# Mutations in a minibinder against a winged helix-turn-helix regulator

The target was a winged helix-turn-helix transcriptional regulator from an unclassified Mesorhizobium.

Target sequence: MPESTDDPPKKPPLIGALLRVPALAIHRKLIRDLRASGFDDLSPPHMAVIQYPGPDGMRPSALAERAAMSKQAMNQLLKTLEGMGYIIRSAAPDDAGGTVVNFTDRGRAAYQKMADILLDIEREWAEELGPKRFQELKTLLGDLWDTPLIR

Starting binder sequence: SKAERALEKAELAYFSGKISKPEFNALFMYALAISLGDEKSMKMVLSMMNPEERKRAKKFENS

A model of the two together, with the target as the first chain:
């Protein structure tokens, strides 16, 4: 729905919009700050691999499933990230065939910076809303996290 | 914003059953690239899509 700050009040957003807009803002800031920190070659698709909890020890098929991506798209993404020096692929340790993905030192550094930026975002939101109210927001979202409504 | 509208369209399509979760995630990545103002990222996301998905992404971008 369109928004305007100097128009009459519009209908209150439903919960879908209340979650979507802040989520987009978080991701935008994460990528901007990550690039400003020396990882300027990263783009939104790359986050599917370096997002929390990261790729270490995962097979490409498991990463595709986690990211809800086709195997073809994930393989293309992994090839790119390997060429950029964020990951390596090696033989699976259990001899089941195939490869597993792990971070390089650069990949791990990017992942750690991402974690720091996310904590900074939480601090900023806590300052804006008040620490108690922000913690209540997190608690409510956490309470839903493992319910059948979400999972 | 343009990115927010594109993502709203993608959500509507996903929750109405018109697109799969993988396509929704690709459209989310595309909306994010739009939000960044990053044409290279937009091209990268489009390259991961099939032709029908790319057509939908462009339609939602222009909505």
């Amino acid at each position: 729905m369109p928004e305007s700050t100097d128009d009459p009040p519009k209908k209150p957003p439903l919960i879908g919009a209340l979650l979507r807009v802040p989520a987009l803002a978080i991701h935008r800031k994460l990528i901007r700050d990550l690039r400003a920190s020396g990882f300027d070659d990263l783009s939104p698709p790359h986050m599917a691999v370096i997002q929390y909890p990261g790729p270490d020890g995962m097979r490409p098929s498991a990463l595709a499933e986690r990211a809800a991506m086709s195997k073809q798209a994930m393989n293309q993404l992994l090839k790119t990230l390997e060429g950029m020096g964020y990951i390596i692929r090696s033989a699976a340790p259990d001899d089941a065939g195939g490869t597993v993905v792990n971070f390089t030192d650069r990949g791990r550094a990017a992942y750690q910076k991402m974690a720091d930026i996310l904590l900074d975002i939480e601090r900023e939101w806590a300052e804006e809303l008040g620490p108690k109210r922000f913690q209540e927001l997190k608690t409510l979202l956490g309470d839903l996290w493992d319910t059948p409504l979400i999972r | 914003s343009k990115a927010e509208r594109a993502l709203e369209k993608a959500e509507l399509a996903y929750f109405s059953g018109k697109i799969s979760k993988p396509e929704f995630n690709a459209l989310f990545m595309y909306a994010l690239a739009i939000s960044l103002g990053d044409e290279k990222s937009m091209k990268m996301v489009l390259s991961m899509m099939n032709p029908e998905e790319r057509k939908r992404a462009k339609k939602f971008e222009n909505s």

All structures were modelled, and every binding effect is a prediction, not a measurement.

## Helix 2 and its surroundings

Round 1 tested E11K+N25A+L32A+L36Y. Binder E11 had formed a salt bridge with target R20, and N25 a hydrogen bond to the target's A67 backbone. Binder L32 and L36 had together covered target L24, H27, R28, I31, R32 and P44. The set was predicted to be severely detrimental to binding, and the starting design remained the baseline. No reliable pose emerged. Charge reversal and lost hydrophobic packing were both plausible causes.

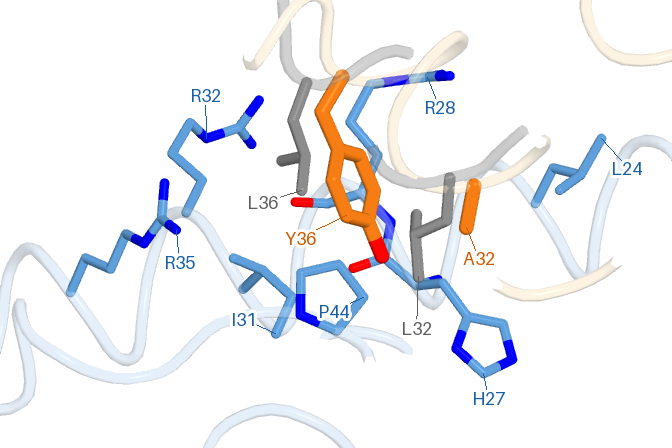
L36Y and L32A near target L24, H27, R28, I31, R32 and P44, with old side chains gray, new ones orange and target residues blue. Only one of the repeated predictions is pictured each time, with dashes for its possible hydrogen bonds; the text follows the consensus of the predictions, so the two can differ.

Round 2 introduced M29L where the binder's methionine had rested on target P45. The predicted interaction was essentially unaffected, and the baseline stood. Leucine reached target P44 and P45, suggesting that either hydrophobic side chain suited these prolines.

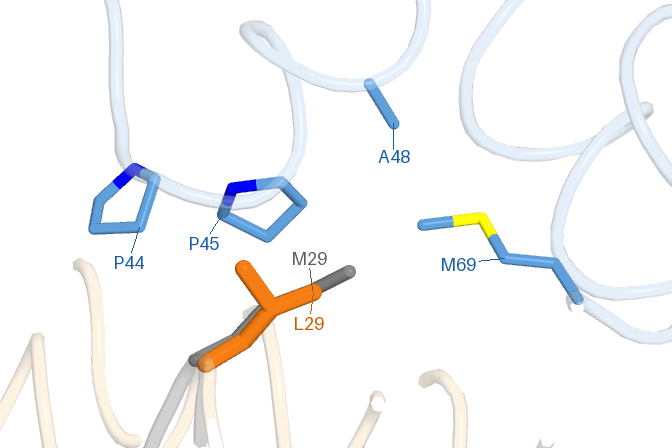
M29L beside target P44, P45 and M69.

Round 3 combined A3G+S35G. Binder A3 had grazed target L24, while S35 had hydrogen-bonded to target R28 and, through backbone, R32. Estimated affinity fell below the baseline's. G35 lost both bonds, and glycines may also have loosened the helices.

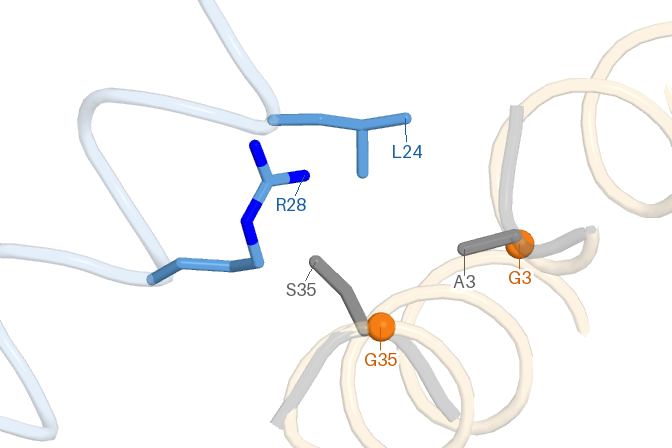
S35G and A3G with target L24 and R28.

Round 4 tested N25T+F28Y. Binder N25 had bonded to the target's A67 backbone, and F28 had lain against target H27. The variant was predicted to bind better and became the baseline. T25 packed on target A68 and hydrogen-bonded to its backbone, Y28 added a hydrogen bond to target H27, and binder P22 and M29 reached target M69. Either mutation could have supplied the gain.

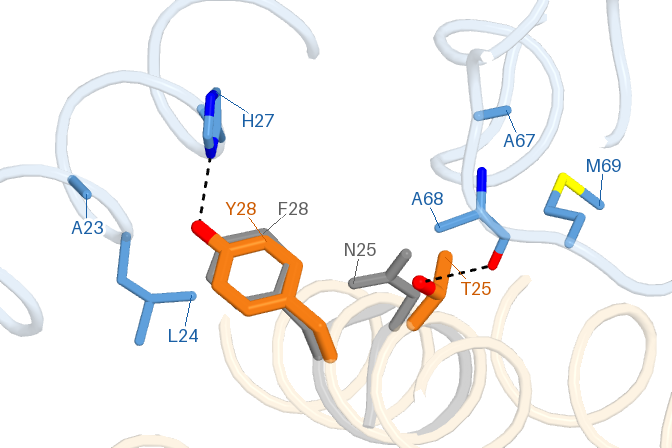
N25T and F28Y near target H27, A67, A68 and M69.

Round 5 paired L36R+D38N. Binder L36 had packed against target R28, I31, R32 and P44, and D38 had formed a salt bridge with target R35. The computed effect on binding was strongly detrimental, and the pair was dropped. No dependable pose was found, perhaps because both mutations made the binder more positive opposite an arginine-rich surface.

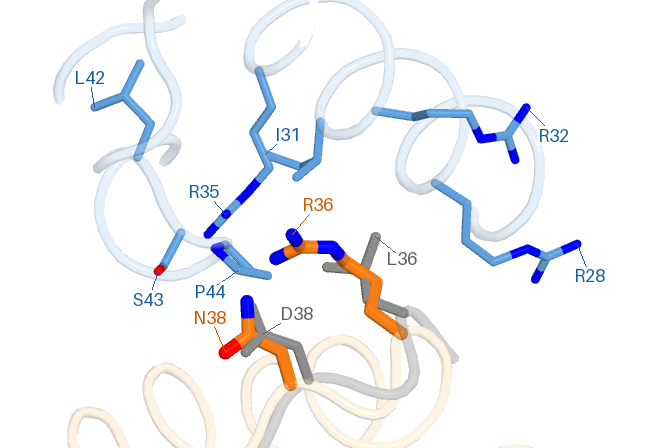
L36R and D38N with target R28, I31, R32, R35 and P44.

## Helices 1 and 3 and the surface facing H27

Round 6 tested S1D+R5H+A33L+M48A. Binder S1 and R5 had made no lasting contact, A33 had brushed target P44, and M48 had packed on target P45 and A73. Interaction was predicted to be heavily disfavoured, and the baseline was kept. The model gave no convincing complex. Crowding at position 33 or lost packing at 48 may have contributed.

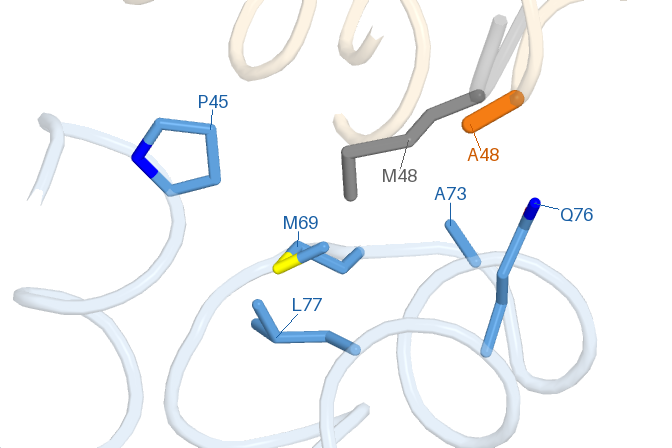
M48A near target P45 and A73.

Round 7 combined E11W+M44N, replacing the binder's salt bridge partner for target R20 and a methionine lying on target P45 and H46. Estimated affinity was lower than the baseline's. W11 still touched target R20 but could not pair with its charge, binder E8 lost that arginine, and N44 only skimmed target S43. Either site could have accounted for the decline.

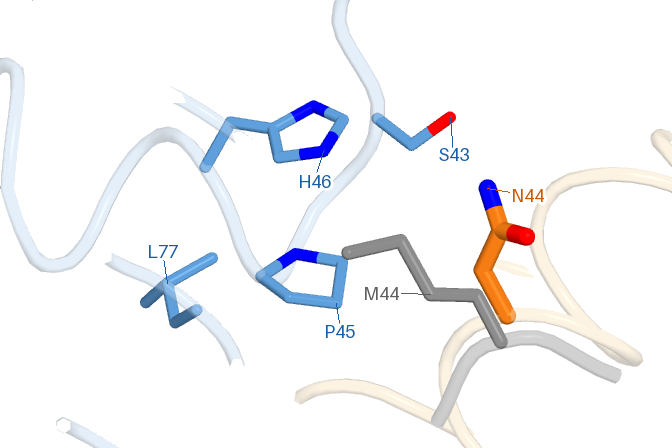
M44N beside target S43, P45 and H46.

Round 8 introduced E8D+E11Y+M44F+V45W. Both binder glutamates had contacted target R20, while M44 and V45 had covered target P45, with M44 also on H46. The variant was predicted to bind far worse than the baseline and was discarded. It had no credible pose, possibly because the salt bridge was gone and aromatic rings crowded the proline.

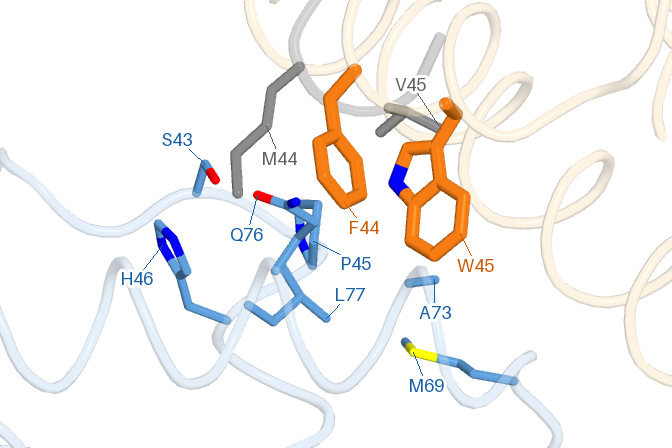
M44F and V45W near target S43, P45 and H46.

Round 9 tested E4H, at a binder position that had packed on target V21. The mutation was predicted to be neutral for binding and was not retained. Histidine touched target L24 as well, but the wider contact brought no evident benefit.

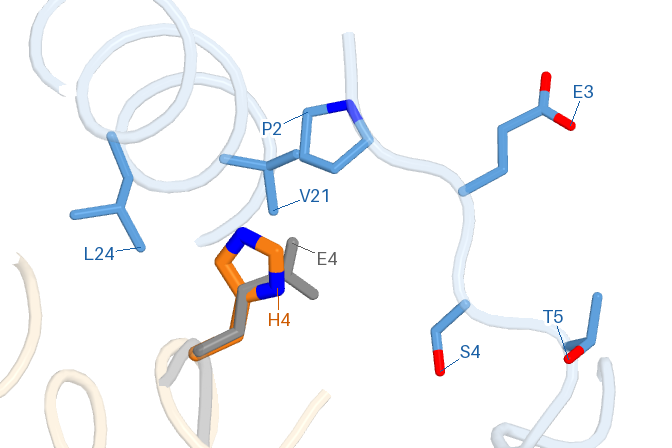
E4H with target V21 and L24.

Round 10 paired Y28F+M44E. Binder Y28 had packed on and hydrogen-bonded to target H27, and M44 had lain on target P45 and H46. The modelled interaction was largely unaffected, so the baseline stayed. F28 kept only the packing. E44 hydrogen-bonded to target S43 and H46, while binder S41 lost its bond to S43. The new bonds may have offset the losses.

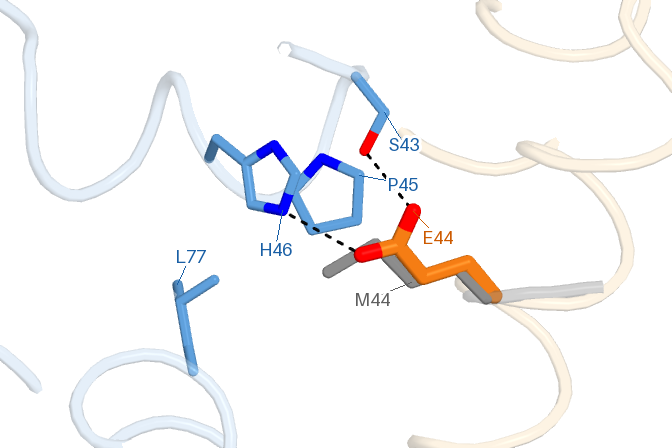
M44E near target S43, P45 and H46.

Round 11 introduced M48D alone, where the binder's methionine had covered target P45 and A73. Affinity was estimated to be lower than the baseline's, and the mutation was dropped. Aspartate held no steady contact, probably being too short and polar for this nonpolar patch.

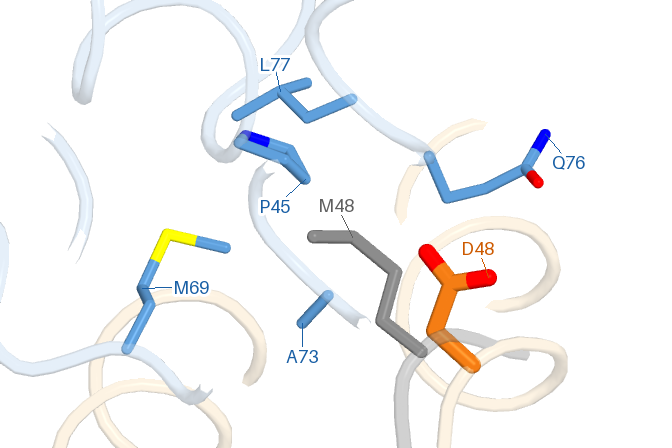
M48D with target P45 and A73.

Round 12 tested Y28R, removing the binder ring that had packed on and bonded to target H27. The variant was predicted to bind better and became the baseline. The new arginine made no persistent contact with the target, so the contacts did not explain the gain, although the ring was evidently dispensable.

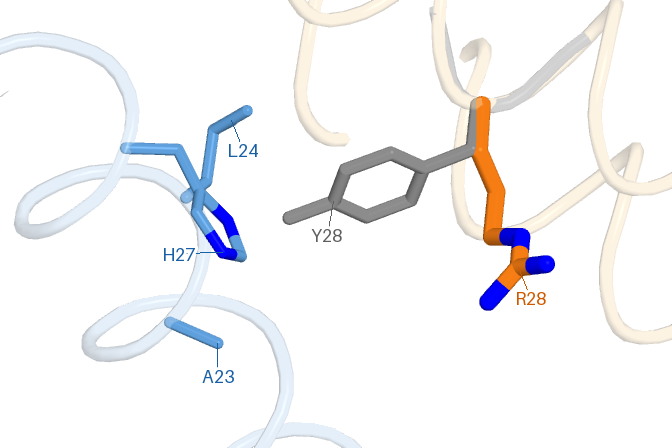
Binder Y28R near target A23, L24 and H27.

## The edges of the interface

Round 13 combined E4S+S41E. Binder E4 had touched target V21, and S41 had hydrogen-bonded to target R35 and S43. The pair was predicted to be highly detrimental to binding and was discarded. E41 formed a salt bridge with target R35 and bonded to S43, but S4 made only glancing contacts and binder L36 lost target P44. The larger glutamate may have displaced neighbouring packing, though its effect was not isolated.

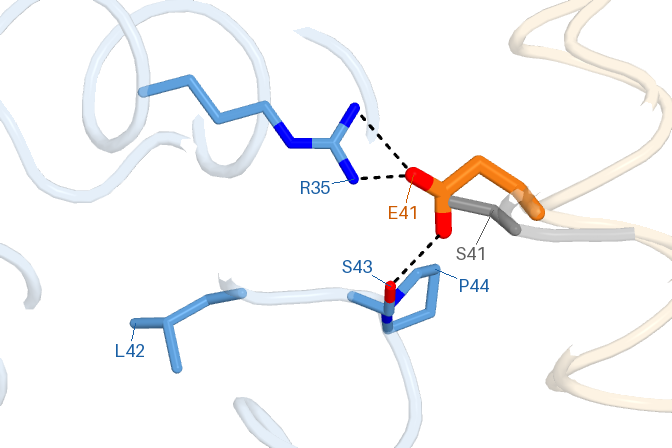
S41E beside target R35, S43 and P44.

Round 14 introduced F15A at a binder position without stable target contact. The predicted interaction was about unchanged, and the baseline stood. Alanine made no steady contact either, consistent with a site outside the interface.

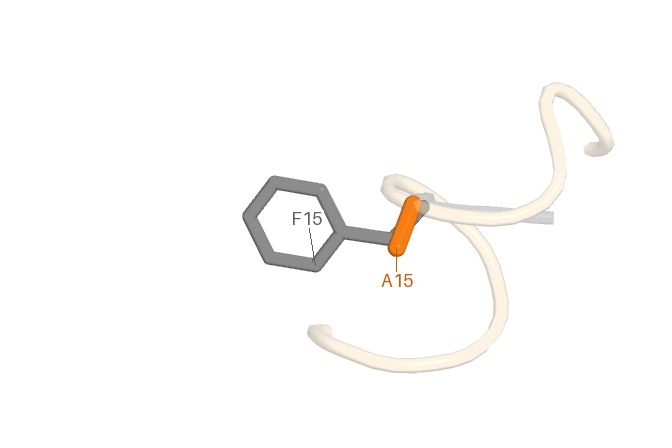
F15A, with no target residue close enough to be drawn.

Round 15 tested A31R, where the binder's alanine had just reached target L24. Estimated affinity was far below the baseline's, and alanine was kept. The arginine found no steady partner, and binder S35 lost both its packing on target L24 and its bond to target R28. A bulky, charged side chain may have disturbed the seating of helix 2.

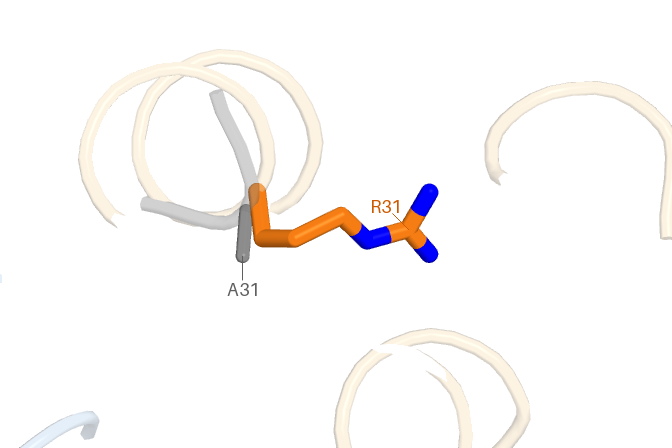
A31R, with no target residue near enough to be drawn.

Round 16 paired E11W+M48T. Binder E11 had formed the salt bridge with target R20, and M48 had packed on target P45 and A73. The variant was predicted to bind worse than the baseline and was dropped. W11 again touched R20 without the charge pairing, and T48 kept A73 but lost P45. Both losses plausibly mattered.

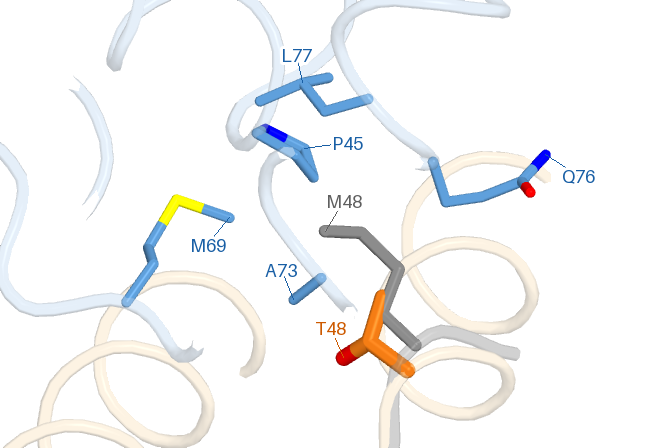
M48T near target P45 and A73.

Round 17 introduced S41A, removing the binder hydroxyl at a position bonded to target R35 and S43. The computed effect on binding was neutral, and the baseline was unchanged. Alanine only brushed target S43 and P44, suggesting that those hydrogen bonds had contributed little.

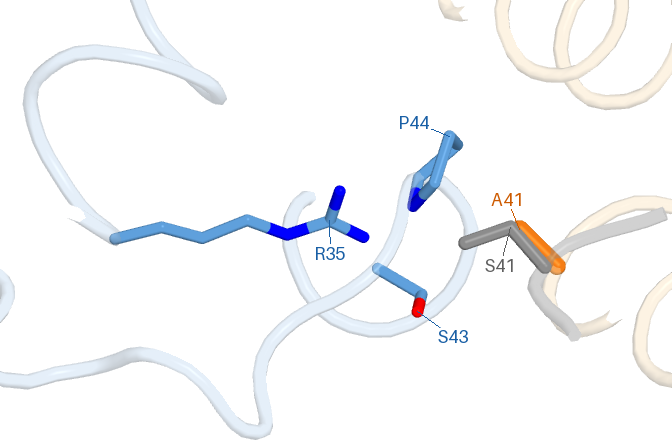
S41A with target R35, S43 and P44.

Round 18 tested E4L+L12N+P22E+S41A. Binder E4 had packed on target V21 and P22 on target M69, S41 had bonded to target R35 and S43, and L12 had lacked steady contact. Interaction was predicted to be favoured, and the variant became the baseline. L4 spread across target R20, V21 and L24. E22 stayed on M69, N12 remained unengaged, A41 made slight contacts, and binder T25 lost its packing on target A68. Leucine's hydrophobic fit was a plausible cause, but it was never tested alone.

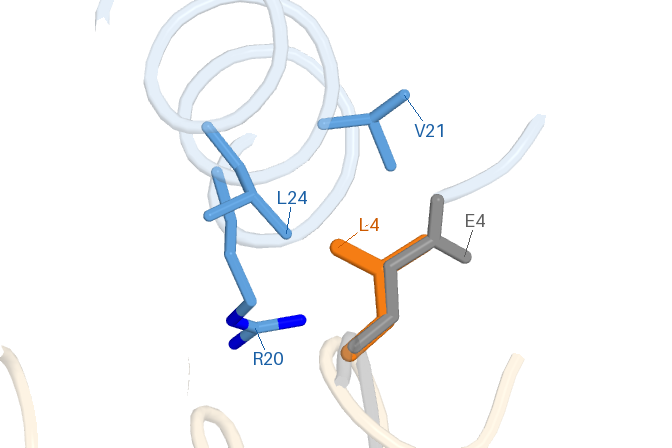
E4L beside target R20, V21 and L24.

## The final design and the target's preferences

The best design carried E4L+L12N+P22E+N25T+F28R+S41A. Its interface was modelled with confidence, and it was predicted to bind far better than the starting design.

Final binder sequence: SKALRALEKAENAYFSGKISKEEFTALRMYALAISLGDEKAMKMVLSMMNPEERKRAKKFENS

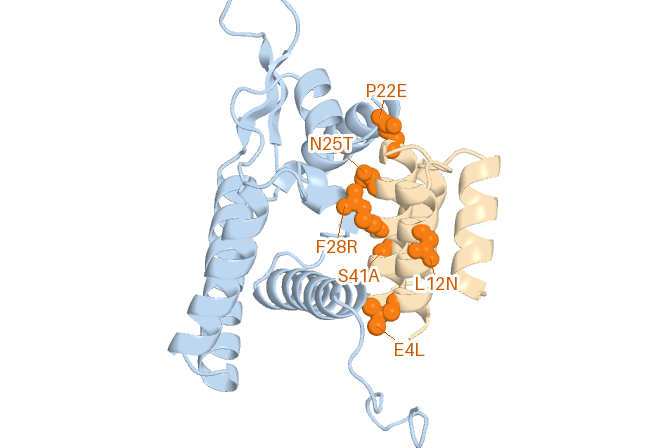
The whole final complex, with the target pale blue, the binder pale orange and side chains that differ from the start as orange spheres.

The predictions favoured a hydrophobic centre, with binder L32 and L36 against the target surface from L24 to R32 and at P44, and binder M29, M44, V45 and M48 around target P45. Position 29 also accepted leucine, and a variant with glutamate at 44 held level, whereas every variant that shortened M48 did worse.

Around this centre, the preferred designs kept acidic E11 and D38 opposite target R20 and R35, S35 bonded to target R28, and T25 bonded to the target's backbone at A67 and A68. The best also placed L4 on target V21 and L24. Most of this evidence came from combined mutations. In single changes, binder position 28 favoured arginine over tyrosine, and positions 15 and 41 tolerated alanine.

The predictions argued most directly against arginine at binder position 31 and aspartate at 48. Combinations that removed either salt bridge, replaced the central leucines, introduced glycines into helices, or placed aromatics at 44 and 45 or glutamate at 41 were also disfavoured.